Side-chain replacements in a minibinder against the ferric uptake regulation protein

The target was the ferric uptake regulation protein of Gammaproteobacteria, an iron-responsive regulator of transcription.

Target sequence: MATAARLCQERGVQLTPIRQQILALIWSDHKAVKAYDLLDRIKPLQSSAKPATVYRALDFLIEQGLIHRIESLNAFIGCTCPAHQHELLLLICKQCNEVEERSAPDVMRSLTAEIKHANFIAQNKAIEIHGVCNKCVQQNEKP

The site was mostly helical, comprising target A5, R6, Q20, Q21, L23, A24, L25, W27, S28, R41, P44 and L45, with V13, L15, D29 and H30 in loops. The binder, 93 residues long, faced it with four β-strands.

Starting binder sequence: GHHFDNPADFKLVYIEKIEVDGKVYPVFLSEKKVGGKTYYLVPVIIIDEKTKKAKQENYKVVLVGNRPKILNKGVPDIIKDILYQVVYENEAQ

This is the structural model for those sequences.
Amino acid sequence: MATAARLCQERGVQLTPIRQQILALIWSDHKAVKAYDLLDRIKPLQSSAKPATVYRALDFLIEQGLIHRIESLNAFIGCTCPAHQHELLLLICKQCNEVEERSAPDVMRSLTAEIKHANFIAQNKAIEIHGVCNKCVQQNEKP
Amino acid sequence: GHHFDNPADFKLVYIEKIEVDGKVYPVFLSEKKVGGKTYYLVPVIIIDEKTKKAKQENYKVVLVGNRPKILNKGVPDIIKDILYQVVYENEAQ
């Protein structure tokens, strides 16, 4: 994550205390973190934090590529590679809410070709796939 | 000392997510350079995995030459290791 600090410096932006705290809350969980859970979890760290302040911090962290929004869940995960966060395949387990992030370069190349053929300029190529992860499949198969 | 009295003087230079024994420690390293010394202000957020309750501890580190010194008292060994690791990694970049 040294790249993230360097990017903030180069852009002249600052990770304020509330921004750091929200990032830490999201990064400490291996599962997608719902927005309303963040509002509750931030209170011990910033008792005066208002929802608007939290939402603005989330928008900032998305813009910097430090977290991803999962639109279908209104939830957030930490980004594993901030420089490439716009081209992701997200596998979302509906049983445990764990999210697997994949680069999927062959899929993204084909997707880009179709988008180009349509004369469309994509700003974000995050694909959300809902299903059941291997751990949960194995758990369901046990008698 | 007095060098840590104004957090606004510190500039964020390194961010790391460190995992030890299945626990995740987000670490934010900010620095201030004065008189040939480097001062680090290091917020560490500690989250109880069972309760999801969080607390923040702010650590103060002085780097003289290549030797970091943690100024806080009573710092757990795991946190000392994390602080040394992130200072060392920042100096290596």

All structures and binding outcomes described here were computed, and none was measured. Each design was made from, and compared with, the best design up to that point, termed the template.

Design 1. L12I/I15R/F28V altered binder strands 1 and 2. L12 had touched target L15 and made a backbone hydrogen bond to target Q9, I15 had rested on target A4, A5 and W27, and F28 had covered target L15, Q20, L23 and A24. After these replacements, the binder was predicted to bind far more loosely, and the template was kept. No reliable pose emerged. A charge on a nonpolar patch and the loss of a large ring were both plausible causes.

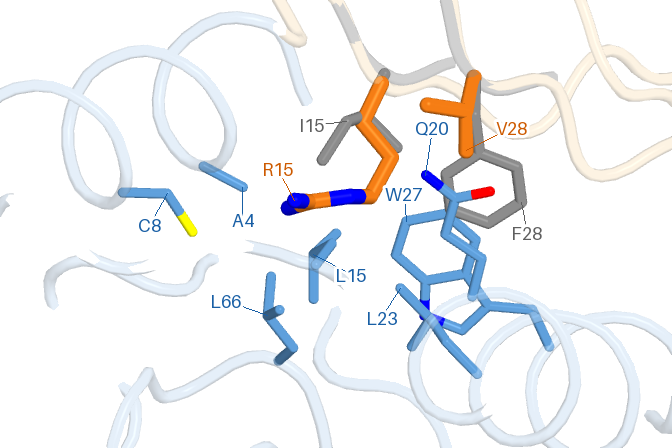
Binder I15R and F28V, overlaid on the template's pose near target L15, Q20, L23 and W27, with old side chains in gray, new ones in orange and target residues in blue. Each close-up shows one of several predicted models, with close polar atoms joined by dashes; only those that persist from model to model count as bonds in the text.

Design 2. F28M exchanged only the strand 2 ring that lay over target L15, Q20, L23 and A24. Following this replacement, the binder was predicted to bind less tightly, and F28 stayed. Methionine reached target Q20, L23 and A24 but missed L15. Binder L12 also lost its hydrogen bond, and binder I15 left target A4 and A5. A slim, flexible chain probably filled this surface less well than a rigid ring.

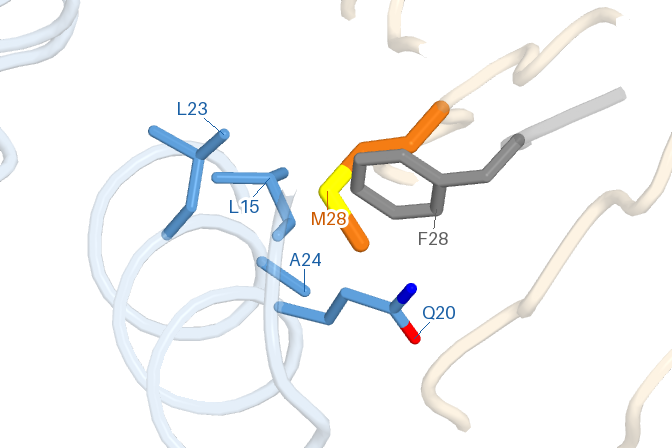
Binder F28M beside target L15, Q20, L23 and A24.

Design 3. E19D/F28Y/Q56D added a hydroxyl to the same ring, shortened E19, which had grazed target H30 from strand 1, and replaced the strand 4 glutamine that hydrogen-bonded to target Q21. When these were introduced, predicted binding was greatly weakened, and the template stood. The complex could not be modelled with confidence. The hydroxyl may have suited the leucine-lined patch poorly, or aspartate may have been too short to reach target Q21.

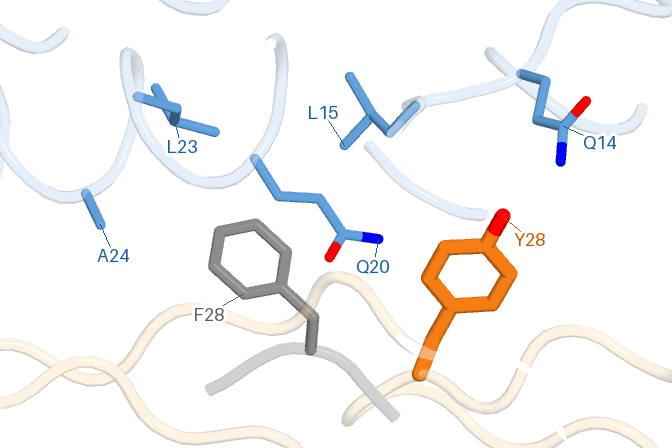
Binder F28Y, overlaid on the template's pose, with target L15, Q20, L23 and A24.

Design 4. E19A/F28V/Q93R changed the ring again, along with E19 and the terminal loop residue Q93, which had only brushed target H30 and A2, respectively. After these replacements, the binder was expected to bind much more loosely, and none was retained. No dependable pose was found. Because F28V also appeared in design 1 and the other positions were peripheral, the small valine was the leading suspect.

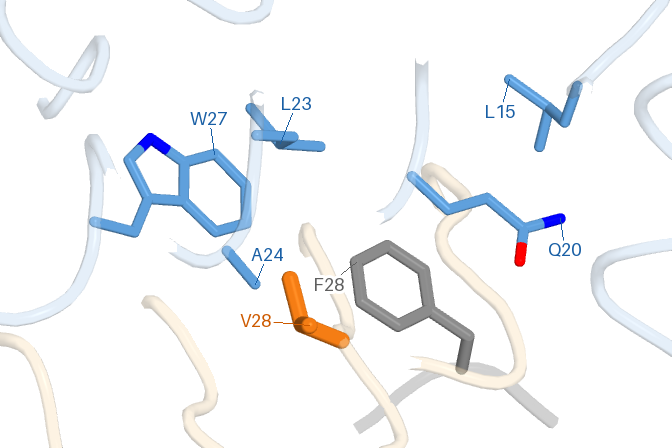
Binder F28V with target L15, Q20, L23, A24 and W27.

Design 5. I47M replaced a strand 3 isoleucine that had rested against target L25. Following it, the binder was expected to bind about as tightly as the template, which was kept. Methionine made only faint contact with that leucine, suggesting that a close fit there mattered little in this pose.

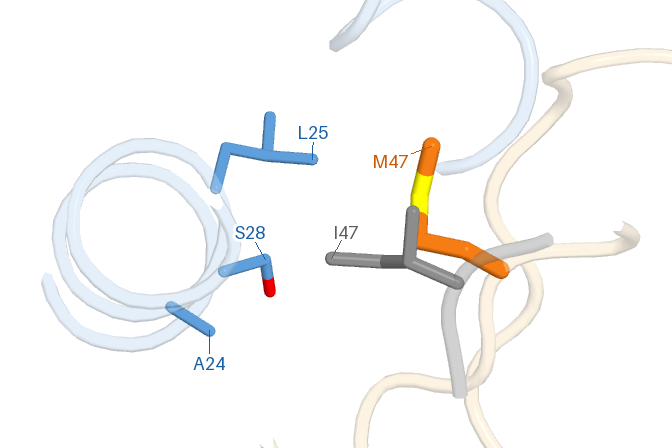
Binder I47M near target A24, L25 and S28.

Design 6. I15V/E19T/A54T trimmed the isoleucine lying on target A4, A5 and W27, changed the glutamate near target H30, and enlarged the strand 4 alanine that touched target L45. When these were introduced, predicted binding was essentially unchanged, and the template remained. Binder V15 kept the same partners, while T19 had no lasting contact. Binder T54 met target R41 in place of L45 and hydrogen-bonded to its backbone, so gains and losses may have balanced.

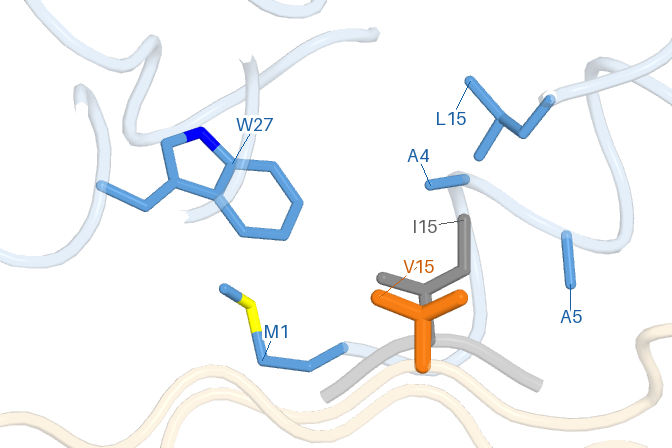
Binder I15V with target A4, A5, L15 and W27.

Design 7. I15V/I47N/A54Q paired the same trimming with polar amides at positions that had touched target L25 and L45, respectively. After these replacements, the binder was predicted to bind far more loosely, and the design was set aside. Its placement on the target was uncertain. Since I15V had been tolerated in design 6, the likelier cause was one or both amides, which would shed water without finding hydrogen-bond partners on leucine side chains.

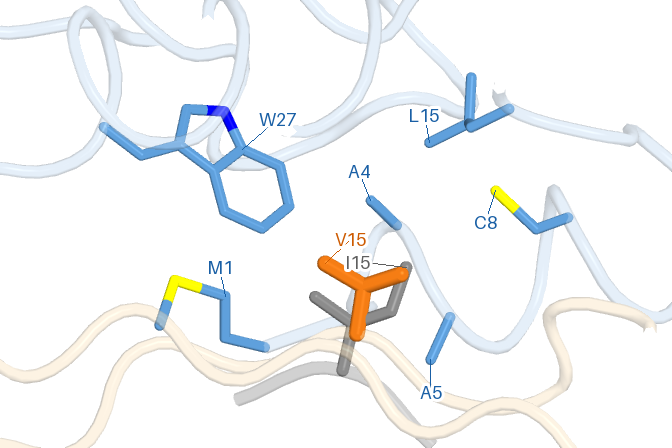
Binder I15V with target A4, A5, C8, L15 and W27.

Design 8. K52Y replaced a strand 4 lysine that had only skimmed target R41. Following it, the binder was predicted to bind much less tightly, and K52 stayed. No trustworthy pose was obtained, and the slight original contact did not explain so large an effect. Possibly the ring crowded the site, or the positive charge had been useful near target D29.

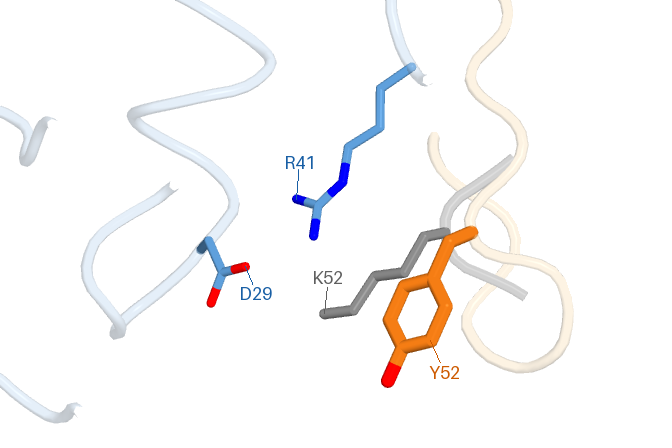
Binder K52Y, overlaid on the template's pose, with target D29 and R41.

Design 9. V13I lengthened a strand 1 side chain that had lightly touched target A5 and Q9. When it was introduced, predicted binding was weakened, and the valine was kept. Isoleucine grazed target A2 and A5, and binder Y14 gained contact with target M1. These small changes did not account for the loss.

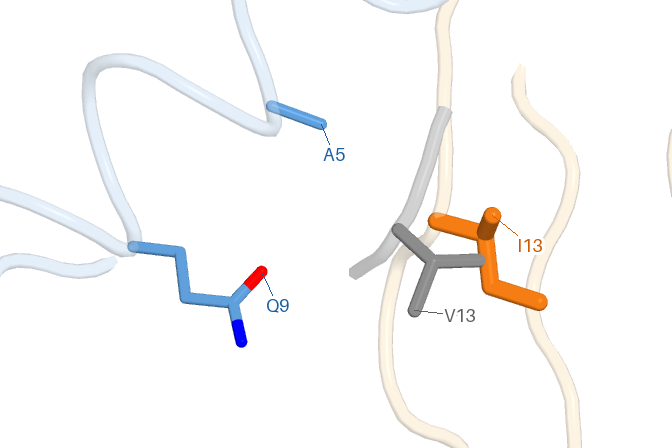
Binder V13I near target A5 and Q9.

Design 10. L12M/E16F/Q56I changed the leucine engaging target Q9 and L15, a strand 1 glutamate that brushed target M1, and the glutamine bonded to target Q21. After these replacements, the binder was predicted to bind more loosely, and the template was unchanged. The pose was unreliable. Isoleucine could not supply the glutamine's side-chain hydrogen bond, although that loss was not tested alone.

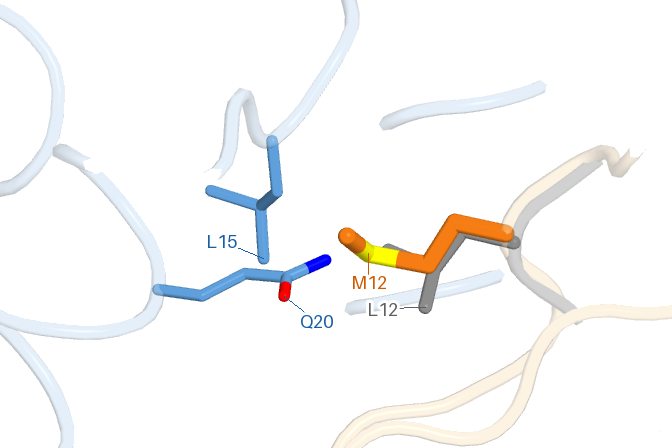
Binder L12M, overlaid on the template's pose, with target L15 and Q20.

Design 11. H3P/E16Y/A54P changed a loop histidine with no persistent target contact, the glutamate near target M1, and the alanine on target L45. Following these replacements, the binder was predicted to bind more tightly, and this design became the template. The pose shifted: binder P54 nestled among target L25, R41, P44 and L45, binder Y16 lay against target R6, and P3 stayed clear. Binder L12 lost its hydrogen bond to target Q9, while binder Y14 and I15 left target A2 and A4, respectively. The wider packing at position 54 or the new tyrosine contact may have outweighed these losses.

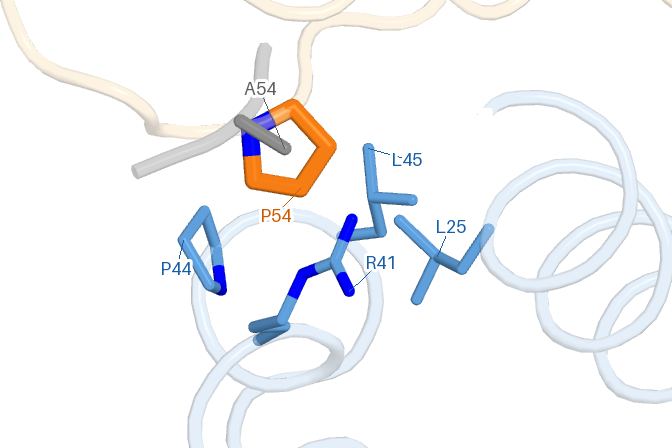
Binder A54P among target L25, R41, P44 and L45.

Design 12. P54A restored alanine in place of the proline touching target L25, R41, P44 and L45. When it was introduced, predicted binding was greatly weakened, so P54 was retained. The pose moved again. Alanine touched target L25 and L45 and made a backbone-to-backbone hydrogen bond with R41, but missed P44. Binder L12 and I15 gained target A5 and binder K52 gained target R41, while binder P26 lost target W27. This reversal isolated the proline, whose compact, rigid ring apparently offered more than the hydrogen bond did.

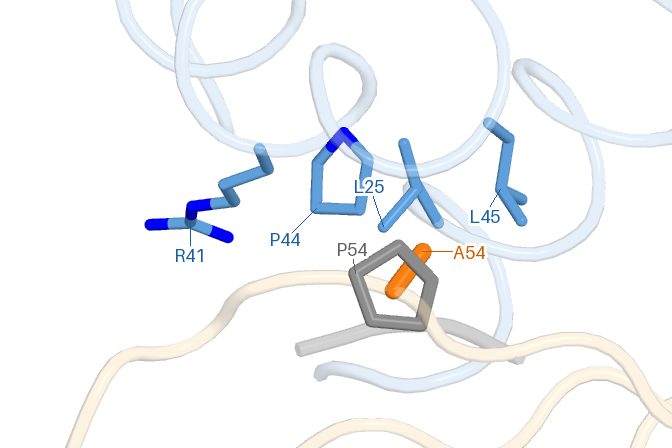
Binder P54A with target L25, R41, P44 and L45.

Design 13. I82F enlarged a residue in the binder's helix that had no sustained target contact. After it, the binder was expected to bind far more loosely, and I82 was kept. Phenylalanine also stayed off the target, but binder F28 lost target A24 and binder Y14 gained target A5. The effect was presumably indirect, perhaps through disturbed packing within the binder.

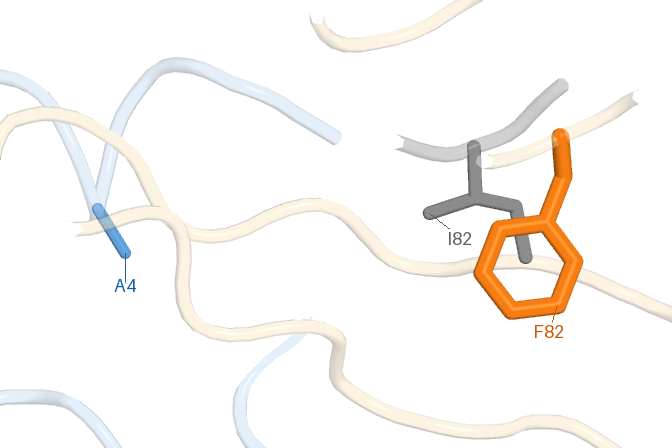
Binder I82F shown with target A4.

Design 14. P26V replaced a strand 2 proline that had rested on target A24 and W27. Following it, the binder was expected to bind more tightly, and this became the new template. Valine kept only the A24 contact. However, binder K17 gained a hydrogen bond to the backbone of target W27, and binder I45 and I47 reached target Q20 and A24, respectively. Binder I15 left target L15, and binder F28 left target A24. Valine favors β-structure and restores a backbone NH, so a more regular strand may have seated its neighbors better.

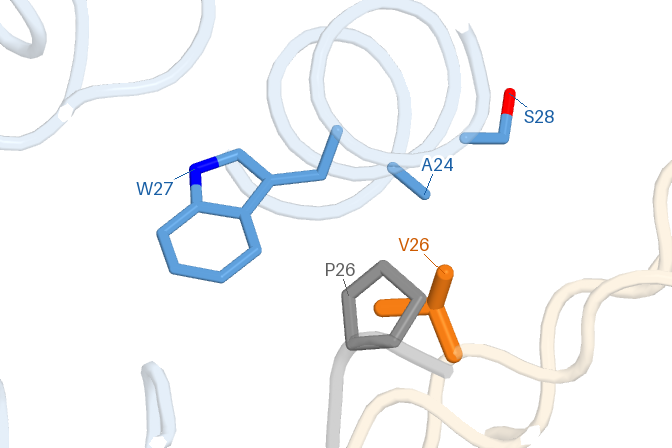
Binder P26V beside target A24, W27 and S28.

Design 15. L12N put an amide in place of the strand 1 leucine touching target L15. When it was introduced, predicted binding was essentially unchanged, and L12 was kept. Asparagine preserved that contact and hydrogen-bonded to the backbone of target V13. The bond may have offset the lost hydrophobic surface.

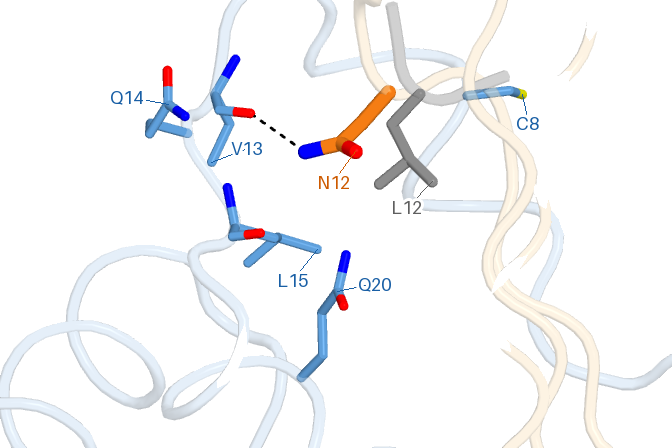
Binder L12N near target V13, Q14 and L15.

Design 16. F28Y/I47L/P54D altered the ring on target L15, Q20 and L23, the isoleucine now on target A24 and S28, and the proline on target L25, P44 and L45. After these replacements, the binder was predicted to bind much more loosely, and the template stood. No convincing pose resulted. Aspartate removed the proline ring and brought charge to a nonpolar patch, while tyrosine had also featured in design 3, so either could have contributed.

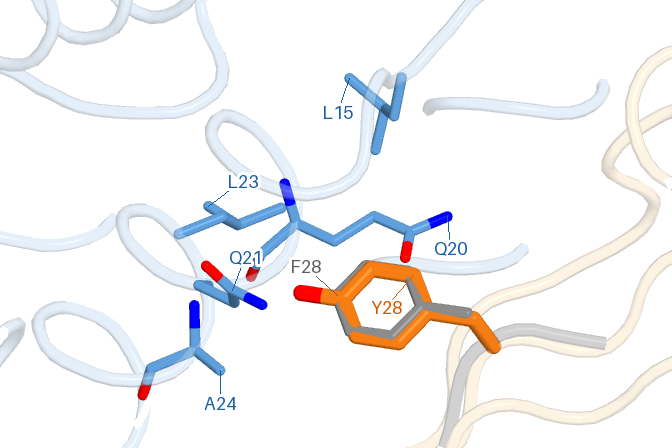
Binder F28Y, overlaid on the template's pose, with target L15, Q20, L23 and A24.

Design 17. K17L/E19K/P54A replaced the strand 1 lysine that lay along target W27 and bonded to its backbone, the glutamate near target H30, and the proline on target L25, P44 and L45. Following these replacements, the binder was predicted to bind far less tightly, and none was carried forward. Binder L17 merely grazed target T3, W27 and S28, binder K19 brushed target M1 and S28, and binder A54 held only target L45. Binder K52 lost target R41, while binder Y14 gained target C8. Given design 12, P54A might have been enough, leaving the cost of the lost hydrogen bond unresolved.

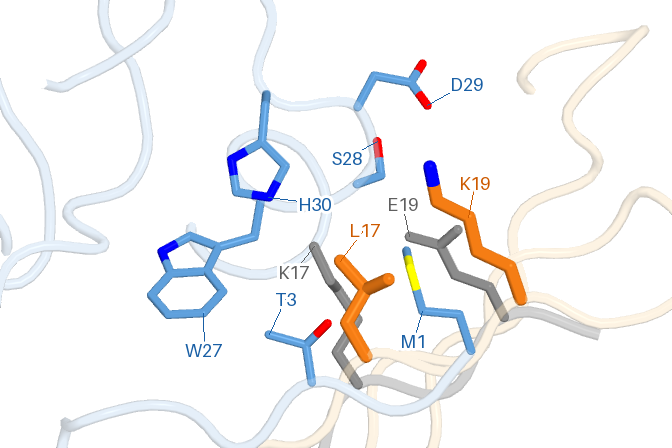
Binder K17L and E19K near target M1, T3, W27, S28 and H30.

Design 18. Y14W/I47T/Q56L changed a strand 1 tyrosine that skimmed target A5 and R6, the isoleucine on target A24 and S28, and the glutamine bonded to target Q21. When these were introduced, predicted binding was weakened, and the template was kept. Binder W14 lay on target A2, T47 retained only target S28, and L56 lightly touched target Q21 and L45. Binder F28 traded target L23 for A24, and binder I45 traded target Q20 for L45. The tryptophan contact probably failed to offset the lost hydrogen bond and reduced packing at position 47.

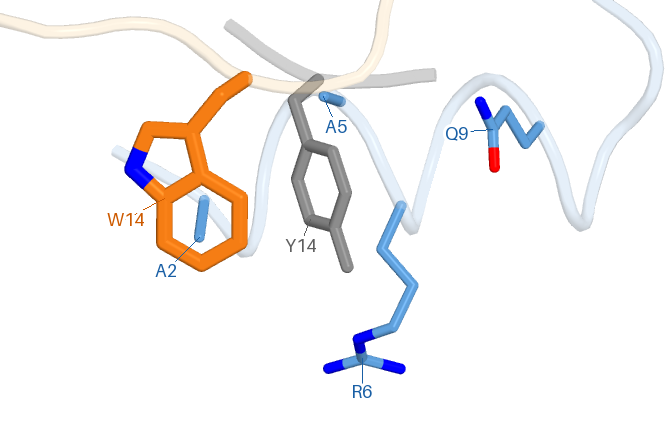
Binder Y14W near target A2, A5, R6 and Q9.

The best overall was design 14, carrying H3P/E16Y/P26V/A54P. It was predicted to bind far better than the starting binder, with a confidently modelled interface.

Final binder sequence: GHPFDNPADFKLVYIYKIEVDGKVYVVFLSEKKVGGKTYYLVPVIIIDEKTKKPKQENYKVVLVGNRPKILNKGVPDIIKDILYQVVYENEAQ

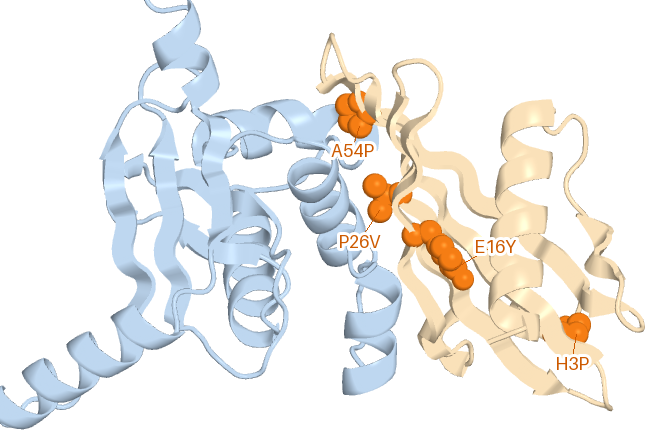
The final complex, with the target in pale blue, the binder in pale orange and side chains that differ from the start as orange spheres.

For this target, the predictions favored a largely nonpolar sheet with polar contacts around it. The clearest preferences in the binder were phenylalanine at 28, over target L15, Q20 and L23; proline at 54, against target L25, P44 and L45; and valine rather than proline at 26, on target A24. Binder V24, I45 and I47 added aliphatic packing across target Q20, Q21, A24 and S28, and position 12 accepted leucine or asparagine beside target L15.

The favored design also kept long polar side chains: binder K17 hydrogen-bonded to the backbone of target W27, binder Q56 hydrogen-bonded to target Q21, and binder K52 formed a salt bridge with target D29 while resting on R41. Replacements at 17 and 56 fared poorly, but were tested only in combination. The predictions disfavored giving up F28 or P54, placing tyrosine at 52, and adding bulk at 13 or 82, even though those last positions had little or no target contact.